The target, a surface antigen from Intrasporangiaceae (possibly a single domain of it): MCRGLGLGSSASAVCSAVRSLFGPLSIGGYRAGDSGDHGAGKAADIMVDNFAEGDAIAAFVMAHAGELNVKYVIWKQRIWHPGGGWKAMADRGSPTQNHYDHVHVSVN

The starting antibody Fv: VH: EVQLVQSGAEVKKPGESLKISCKGSGYSFTYYWIGWVRQMPGKGLEWMGIIFPGSSRIRYSPSFQGQVTISADKSISTAYLQWSSLKASDTAMYYCARLEISPESAAAFDYWGQGTLVTVSS VL: QSVLTQPPSVSGAPGQRVTISCTGSSSINIGYIFVHWYQQLPGTAPKLLIYGNNKRPSGVPDRFSGSKSGTSASLAITGLQSEDEADYYCQSFILSDSFQVFGGGTKLTVL

Predicted structure:
């Protein structure tokens, strides 16, 4: 299911849980050469077909943040950390960079 | 106000097909999962499966995979539960329910239909 | 074969307090999951009674409360009334299996 994405155990658990509930989604993971969480296998980018799906995926991951070891979620130009609320992010110049076409999940 | 209205009671014979419905109103139908729950006479609640009408994604309980078909028509805000060939053991009350997924409580069935009684006897 | 176990029945006299437990199987860490409770009055559809372990929907009296401790969740009913006679179900989404799971149900009898 999520084998072969280069993910550590917590990020793989996010991928598996989301695909099990929401079906076969395109999920980006490990990025060689990236100095951030993607480079460490600690991030998953969950591609979505529409805003309703992305909203549901983000809410699901946030509800299970403790079990999934979530550090933060980024969706629709907003970032969320466990114990906090959504905070607006600066415009990064494109829908993809502003996370309008995927839900980003970083784990600890 | 959120409402789920189910189709009426059915009396059927073994081998017959059946499709029952659950119409949602008072909310954005494509934003919520709809689940189907069986309650056999005198028994507890059993989750059968769920559908996300916004993307037509479906998840079945292992006990019901291949036994029923769940579908939805988002243009009329309606979810369906369907059998191709009923058995006497399908006699039960069937509920639809809306699944709320929230960051603070995860997945709960917050609104329920009134139920559809299906009786299958020869 | 439910991963959520409830006692089959509980009883109490009017005005008393009763509790209904919901215990996860050995593979389920109750501390990491949300537990919801439903009331099913005779002849009616279930109704959400408690969600997110301890939250009450609008219209549910505060004599109904939910809690978790260790490996189990509890529904408490104080000031027991005859109209509380119903079946009560716990429910959770089990993340590792991606299932909605109901407990077996508990019949509350008001004496």
């Amino acid at each position: 299911m999520c084998r072969g994405l280069g993910l550590g155990s917590s990020a793989s658990a996010v991928c598996s849980a989301v695909r099990s509930l929401f079906g076969p989604l395109s999920i980006g993971g490990y990025r060689a050469g990236d100095s951030g969480d993607h480079g460490a296998g600690k991030a998953a980018d969950i591609m979505v077909d529409n805003f309703a799906e992305g909203d549901a995926i983000a809410a699901f991951v946030m509800a299970h943040a403790g079990e999934l070891n979530v550090k933060y979620v980024i969706w629709k130009q907003r970032i969320w950390h466990p114990g906090g609320g959504w905070k607006a992010m600066a415009d990064r110049g494109s829908p993809t960079q502003n996370h309008y076409d995927h839900v980003h999940v970083s784990v600890n | 106000e959120v409402q789920l209205v189910q189709s009426g009671a059915e009396v059927k014979k073994p081998g017959e097909s059946l499709k029952i419905s659950c119409k949602g109103s008072g909310y954005s139908f494509t934003y919520y999962w709809i689940g189907w729950v069986r309650q056999m006479p005198g028994k507890g609640l059993e989750w059968m499966g769920i559908i996300f009408p916004g993307s037509s994604r479906i998840r079945y309980s292992p006990s019901f995979q291949g036994q029923v078909t769940i579908s939805a028509d988002k243009s009329i805000s309606t979810a369906y539960l369907q059998w191709s060939s009923l058995k006497a053991s399908d006699t039960a009350m069937y509920y639809c329910a809306r699944l709320e997924i929230s960051p603070e409580s995860a997945a709960a069935f917050d609104y329920w239909g009134q139920g559809t009684l299906v009786t299958v006897s020869s | 074969q439910s991963v959520l176990t409830q006692p089959p029945s509980v009883s109490g006299a009017p005005g008393q307090r009763v509790t209904i437990s919901c215990t996860g199987s050995s593979s389920i860490n109750i501390g990491y999951i949300f537990v919801h409770w439903y009331q099913q009055l005779p002849g009616t559809a279930p109704k959400l009674l408690i969600y997110g372990n301890n939250k009450r929907p609008s219209g549910v009296p505060d004599r109904f409360s939910g809690s978790k401790s260790g490996t189990s969740a509890s529904l408490a009913i104080t000031g027991l009334q005859s109209e509380d006679e119903a079946d009560y179900y716990c429910q959770s989404f089990i993340l590792s299996d991606s299932f909605q799971v109901f407990g077996g149900g508990t019949k509350l009898t008001v004496l």

The site is largely helical. Target L21, F22 and F60 offer a hydrophobic centre, bordered by A56, A59, M62 and A63. Target D49 and E53 make one edge acidic, while H64, E67 and L68 lie toward the antibody's light chain. Antibody residues are labelled heavy or light and numbered sequentially along each chain, without a standard antibody scheme.

Nothing here is measured in a lab: structures and effects alike come from computational prediction. Each round is compared with the working design, the best variant so far, which is initially the starting Fv.

Round 1. What does heavy P103L do in CDR-H3?

Prediction: The substitution is predicted to be deleterious, so proline stays. Its ring rests against target A59 and M62. Leucine is also hydrophobic, but larger and more flexible, and may fit this helix surface less well. The variant cannot be placed reliably, leaving its contacts unknown.

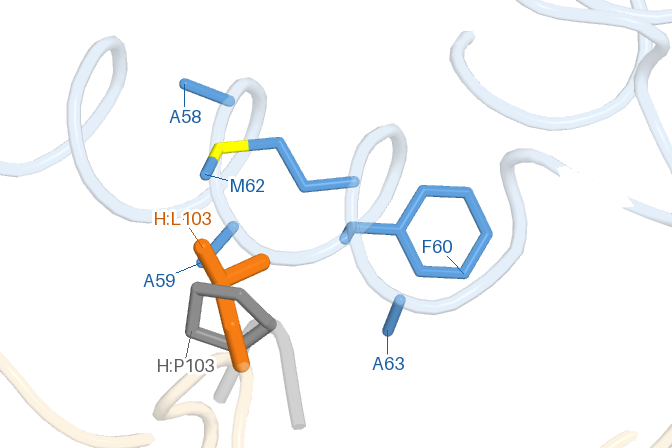
Heavy P103L overlaid on the earlier design's pose, with the old side chain gray, the new one orange and target residues, including A59 and M62, blue. The close-ups each come from a single predicted structure, whose polar contacts are dashed; the text goes by what most predictions agree on, which may be fewer bonds.

Round 2. How does heavy R59D, a charge reversal in CDR-H2, fare?

Prediction: Computed binding goes down, and arginine is kept. It donates a hydrogen bond to the backbone of target S20. No dependable pose emerges for the variant, but aspartate is much shorter and cannot serve as that donor.

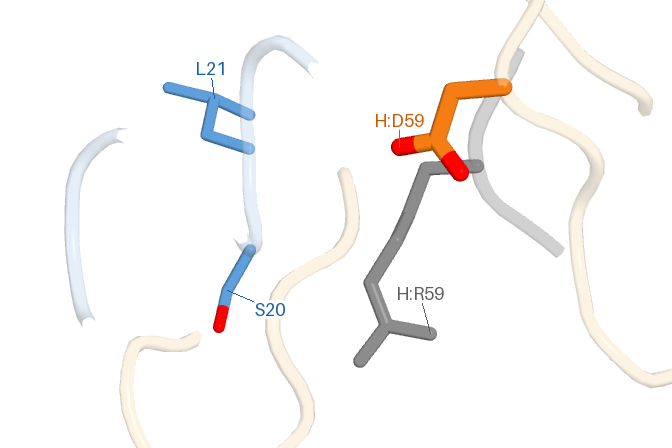
Heavy R59D beside target S20 and L21.

Round 3. What follows from heavy Y31N + heavy P103N?

Prediction: The pair is predicted to bind more weakly and is dropped. Heavy Y31, in CDR-H1, lies against target A52, and heavy P103 against A59 and M62. Polar amides may be poor partners for these nonpolar groups, though the new geometry is uncertain and neither substitution can be blamed alone.

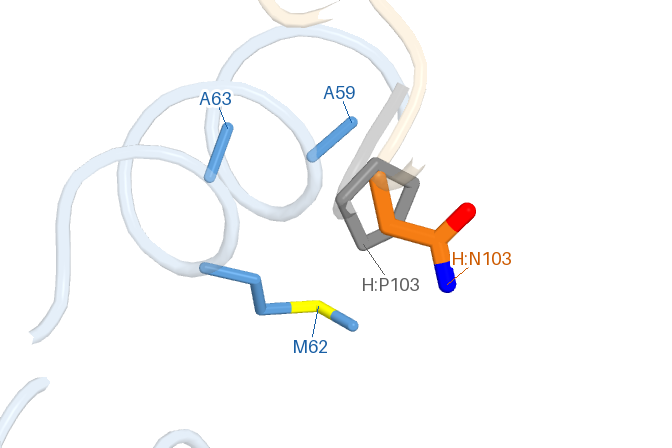
Heavy P103N near target A59, M62 and A63.

Round 4. What is the effect of heavy P103E?

Prediction: Predicted binding is weaker, so the working design stands. A flexible, charged side chain replaces the ring that meets target A59 and M62. The complex is not modelled with confidence; one possibility is that this version of the interface depends on proline to restrain the loop.

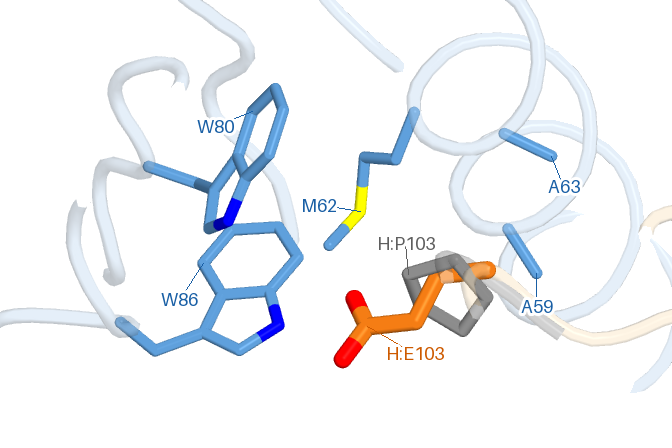
Heavy P103E with target A59, M62, A63, W80 and W86.

Round 5. How does heavy F52E + light L95I compare?

Prediction: The combination is predicted to be damaging and is set aside. Heavy F52, in CDR-H2, covers target A52, E53 and A56. Light L95, in CDR-L3, sits among target A17, F60, H64, E67 and L68. Glutamate might repel E53, and isoleucine's different branching might spoil the fit, but there is no trustworthy pose or single substitution to separate these ideas.

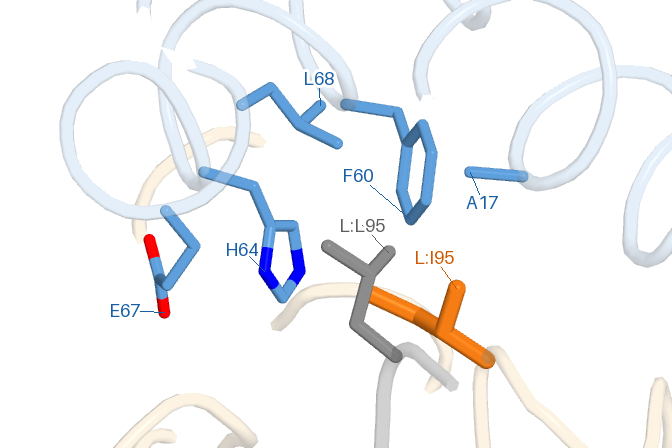
Light L95I among target A17, F60, H64, E67 and L68.

Round 6. What happens with heavy S55D in CDR-H2?

Prediction: It is predicted to be deleterious, and serine remains. The serine hydroxyl hydrogen-bonds to target E53. Aspartate's placement is unresolved, but it would probably trade that bond for repulsion between like charges.

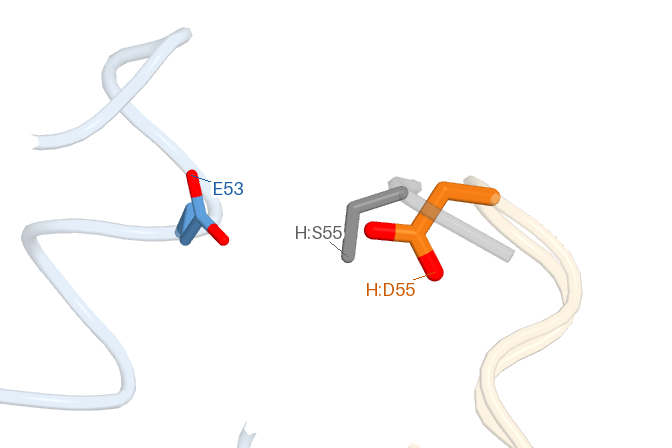
Heavy S55D next to target E53.

Round 7. What does heavy S102G + heavy P103R do to the design?

Prediction: Computed binding falls, so neither substitution is retained. Heavy S102 only grazes target A59 and A63, while heavy P103 leans on A59 and M62. Adding glycine while removing proline could loosen CDR-H3, although no reliable structure is available to show it.

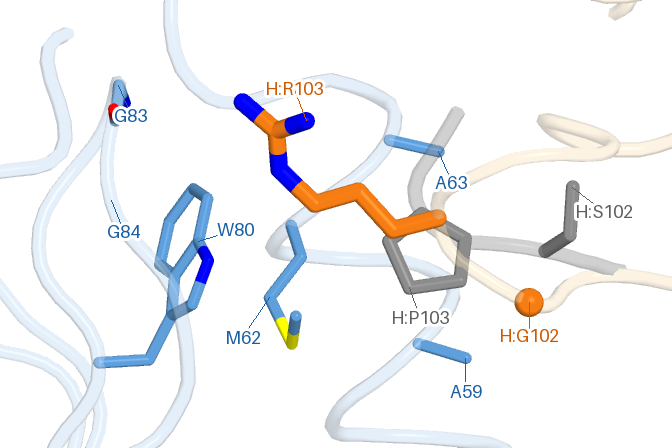
Heavy S102G + heavy P103R near target A59, M62, A63 and W80.

Round 8. How does heavy W33F in CDR-H1 fare?

Prediction: Predicted binding is much stronger, and this becomes the working design. Both rings contact target L21 and F22, so the contacts alone do not explain the large gain. The smaller, entirely nonpolar phenyl ring may settle more comfortably against this hydrophobic patch.

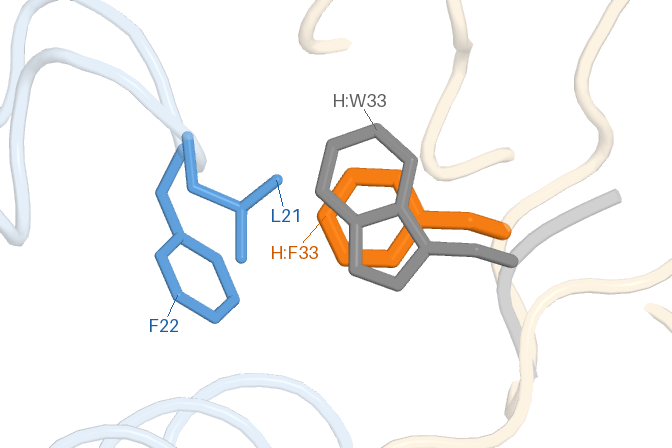
Heavy W33F against target L21 and F22.

Round 9. What follows from heavy I101V + light L95F?

Prediction: The pair is predicted to be beneficial, and both are carried forward. In CDR-H3, valine keeps isoleucine's contacts with target A59 and F60 and adds A56. Light F95 keeps target F60, H64, E67 and L68 and reaches A17, which leucine no longer meets after round 8.

Elsewhere, light F34 gains target H64 and light F93 gains S20, while heavy R57 loses target F22 and heavy R59 loses L21. The interface may be resettling into a closer fit, with neither substitution separately creditable.

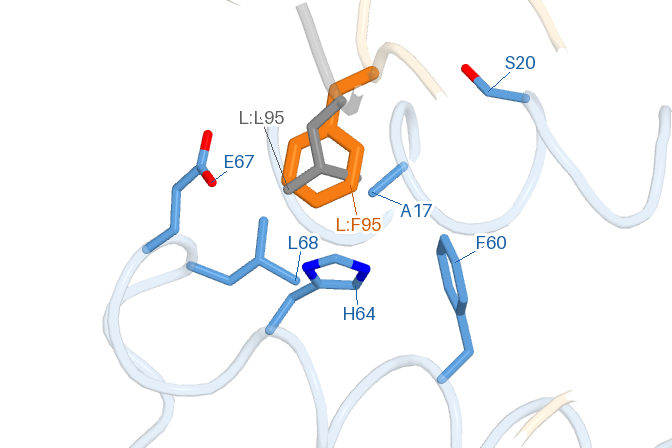
Light L95F among target A17, S20, F60, H64, E67 and L68.

Round 10. What is the effect of light F99P in CDR-L3?

Prediction: It is predicted to be neutral, and the working design is unchanged. Either residue merely brushes target S20, suggesting that the aromatic ring contributes little here. Light F34 loses its contact with target H64 at no evident cost.

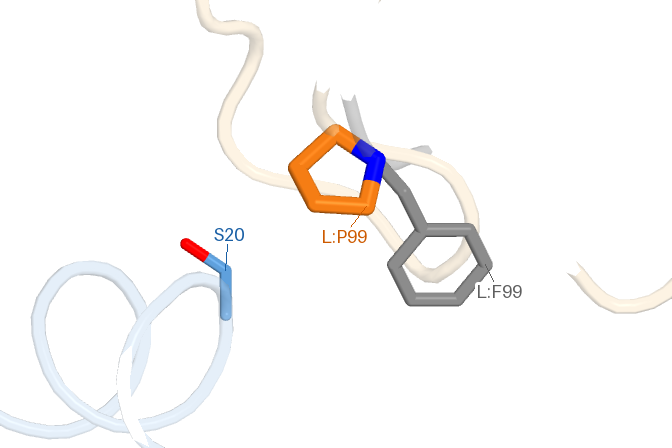
Light F99P beside target S20.

Round 11. What happens with light Q100F, one position along?

Prediction: Computed binding goes up, and the substitution is adopted. Glutamine scarcely reaches target L21, whereas phenylalanine presses against it. Covering this leucine with a nonpolar ring plausibly buries more hydrophobic surface.

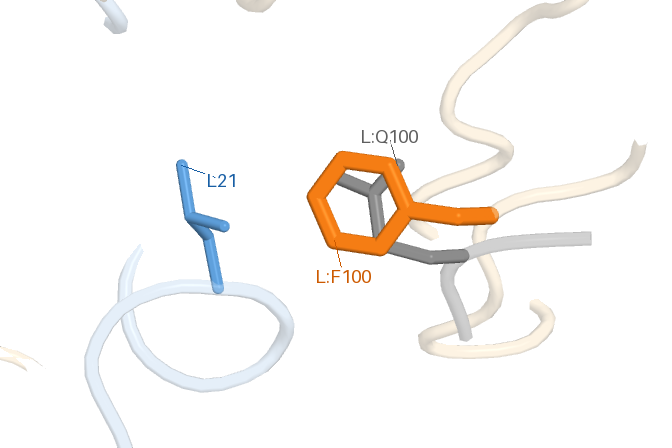
Light Q100F next to target L21.

Round 12. How does heavy I50T + light F99P compare?

Prediction: This variant is predicted to bind more tightly and becomes the working design. Heavy I50, in CDR-H2, has only a glancing contact with target L21, and threonine has no consistent partner. Light F99 has none either at this stage, but proline nestles against target S20.

Heavy R57 gains packing against target E53, and heavy R59 gains packing against S20 and a hydrogen bond to the R19 backbone. Light F34 loses target H64, and light S98 loses S20. Proline alone is predicted to be neutral in round 10, before light Q100F, so the gain could reflect threonine, the pairing or proline's new surroundings.

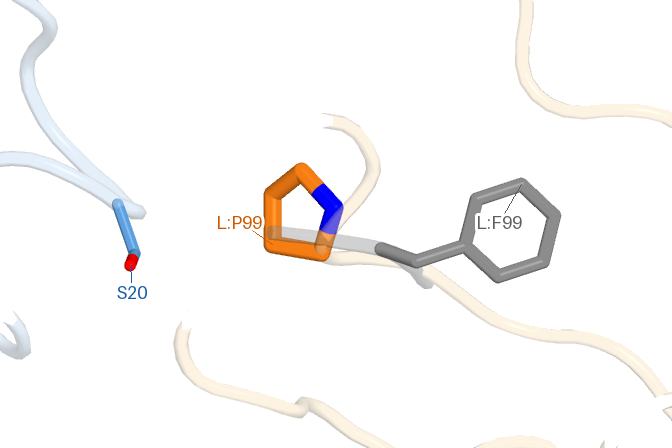
Light F99P with target S20.

Round 13. What does heavy F33T + heavy R59Y do?

Prediction: Predicted binding is far weaker, and the pair is rejected. Heavy F33 covers target L21 and F22, while heavy R59 hydrogen-bonds to the backbone of target R19 and S20. Threonine offers much less nonpolar surface, and tyrosine is unlikely to reproduce arginine's bonding. Either loss could matter, and the variant's pose is too uncertain to inspect.

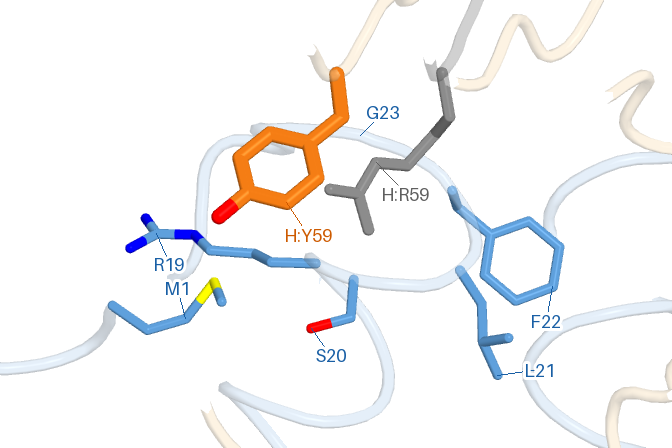
Heavy R59Y near target R19, S20, L21 and F22.

Round 14. What follows from heavy F52I + light F93M?

Prediction: The pair is predicted to be tolerated, without a gain, and is not carried forward. Heavy I52 contacts target F22 in place of A52, E53 and A56. In CDR-L3, light M93 retains target L21 and F60 but gives up S20.

Heavy Y31 gains packing and a hydrogen bond with target D55, and heavy F33 reaches A56. These may offset other losses: heavy R59's bond to target R19 and packing against S20, and light F95's contact with L68.

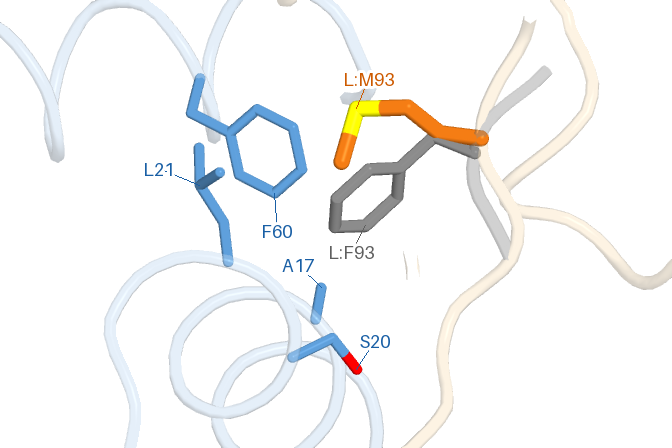
Light F93M among target A17, S20, L21 and F60.

Round 15. How does heavy F33Y fare?

Prediction: Computed binding goes down, so phenylalanine stays. Tyrosine keeps target F22 and hydrogen-bonds to E53, but loses L21. Heavy R57 also loses its salt bridge to target D49, and heavy R59 its packing against S20. Accommodating the hydroxyl seems to cost more than the new bond repays.

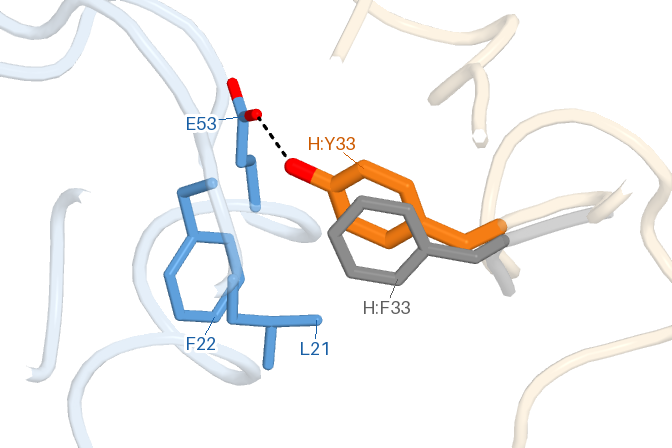
Heavy F33Y with target L21, F22 and E53.

Round 16. What happens with light F34L in CDR-L1?

Prediction: The substitution is predicted to be damaging and is discarded. Phenylalanine rests on target A63, which leucine hardly reaches. Light I33 also loses target H64 and E67, and heavy A106 loses F60, suggesting that the ring helps position nearby loop residues.

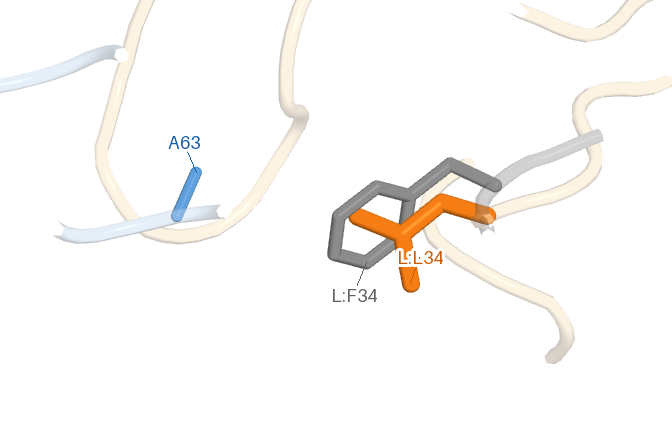
Light F34L beside target A63.

Round 17. What does heavy P103E do in the current working design?

Prediction: Here it is predicted to be neutral, and proline is retained. Glutamate keeps the contact with target M62 and loses A59. The same substitution lowers computed binding in round 4, so the intervening changes may have made the interface less reliant on this proline.

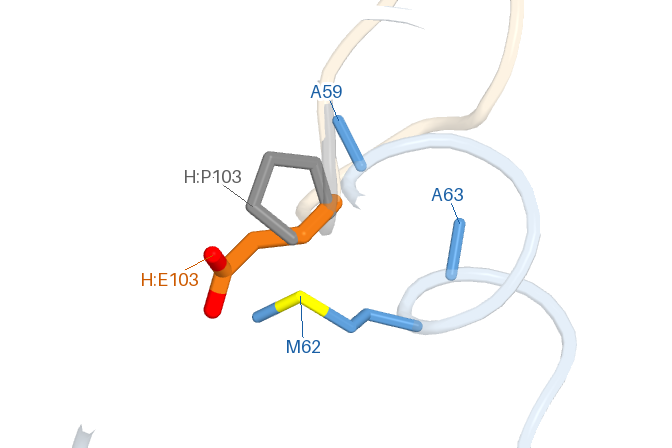
Heavy P103E near target A59, M62 and A63.

The best design overall is that of round 12, carrying heavy W33F + I50T + I101V and light L95F + F99P + Q100F. Its interface is modelled with confidence, and its predicted binding is far stronger than that of the starting Fv.

Its sequence: VH: EVQLVQSGAEVKKPGESLKISCKGSGYSFTYYFIGWVRQMPGKGLEWMGTIFPGSSRIRYSPSFQGQVTISADKSISTAYLQWSSLKASDTAMYYCARLEVSPESAAAFDYWGQGTLVTVSS VL: QSVLTQPPSVSGAPGQRVTISCTGSSSINIGYIFVHWYQQLPGTAPKLLIYGNNKRPSGVPDRFSGSKSGTSASLAITGLQSEDEADYYCQSFIFSDSPFVFGGGTKLTVL

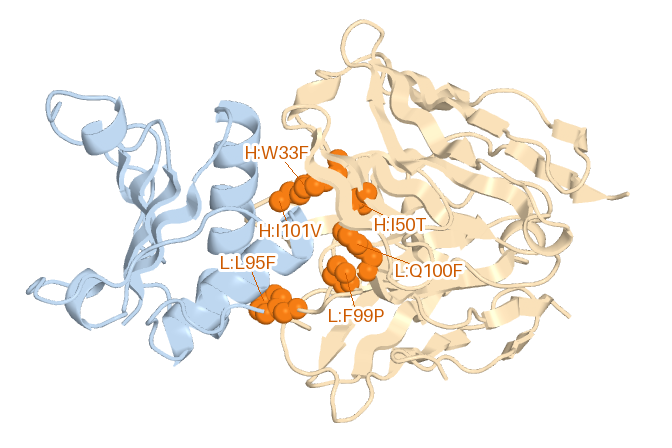
The whole final complex, with the target pale blue, the antibody pale orange and side chains that differ from the start as orange spheres.

Against this target, the predictions favor well-fitted nonpolar side chains around L21, F22 and F60. The clearest single preferences are for phenylalanine: at heavy 33 against target L21 and F22, at light 100 against L21, and at light 34 against A63. Light F93, light F95 and heavy V101 complete the cover over target F60. The latter two are favored only as a pair, as are heavy T50 and light P99.

Around that centre, the predictions favor hydrogen-bond donors and positive charge: heavy S55 and R57 facing the target's acidic D49 and E53, and heavy R59 reaching the backbone of target R19 and S20. Heavy 52 appears to suit a hydrophobic residue, and proline is the safest choice at heavy 103, though its importance depends on the rest of the interface. The predictions argue against aspartate at heavy 55 or 59, tryptophan or tyrosine at heavy 33, and shrinking light 34 to leucine.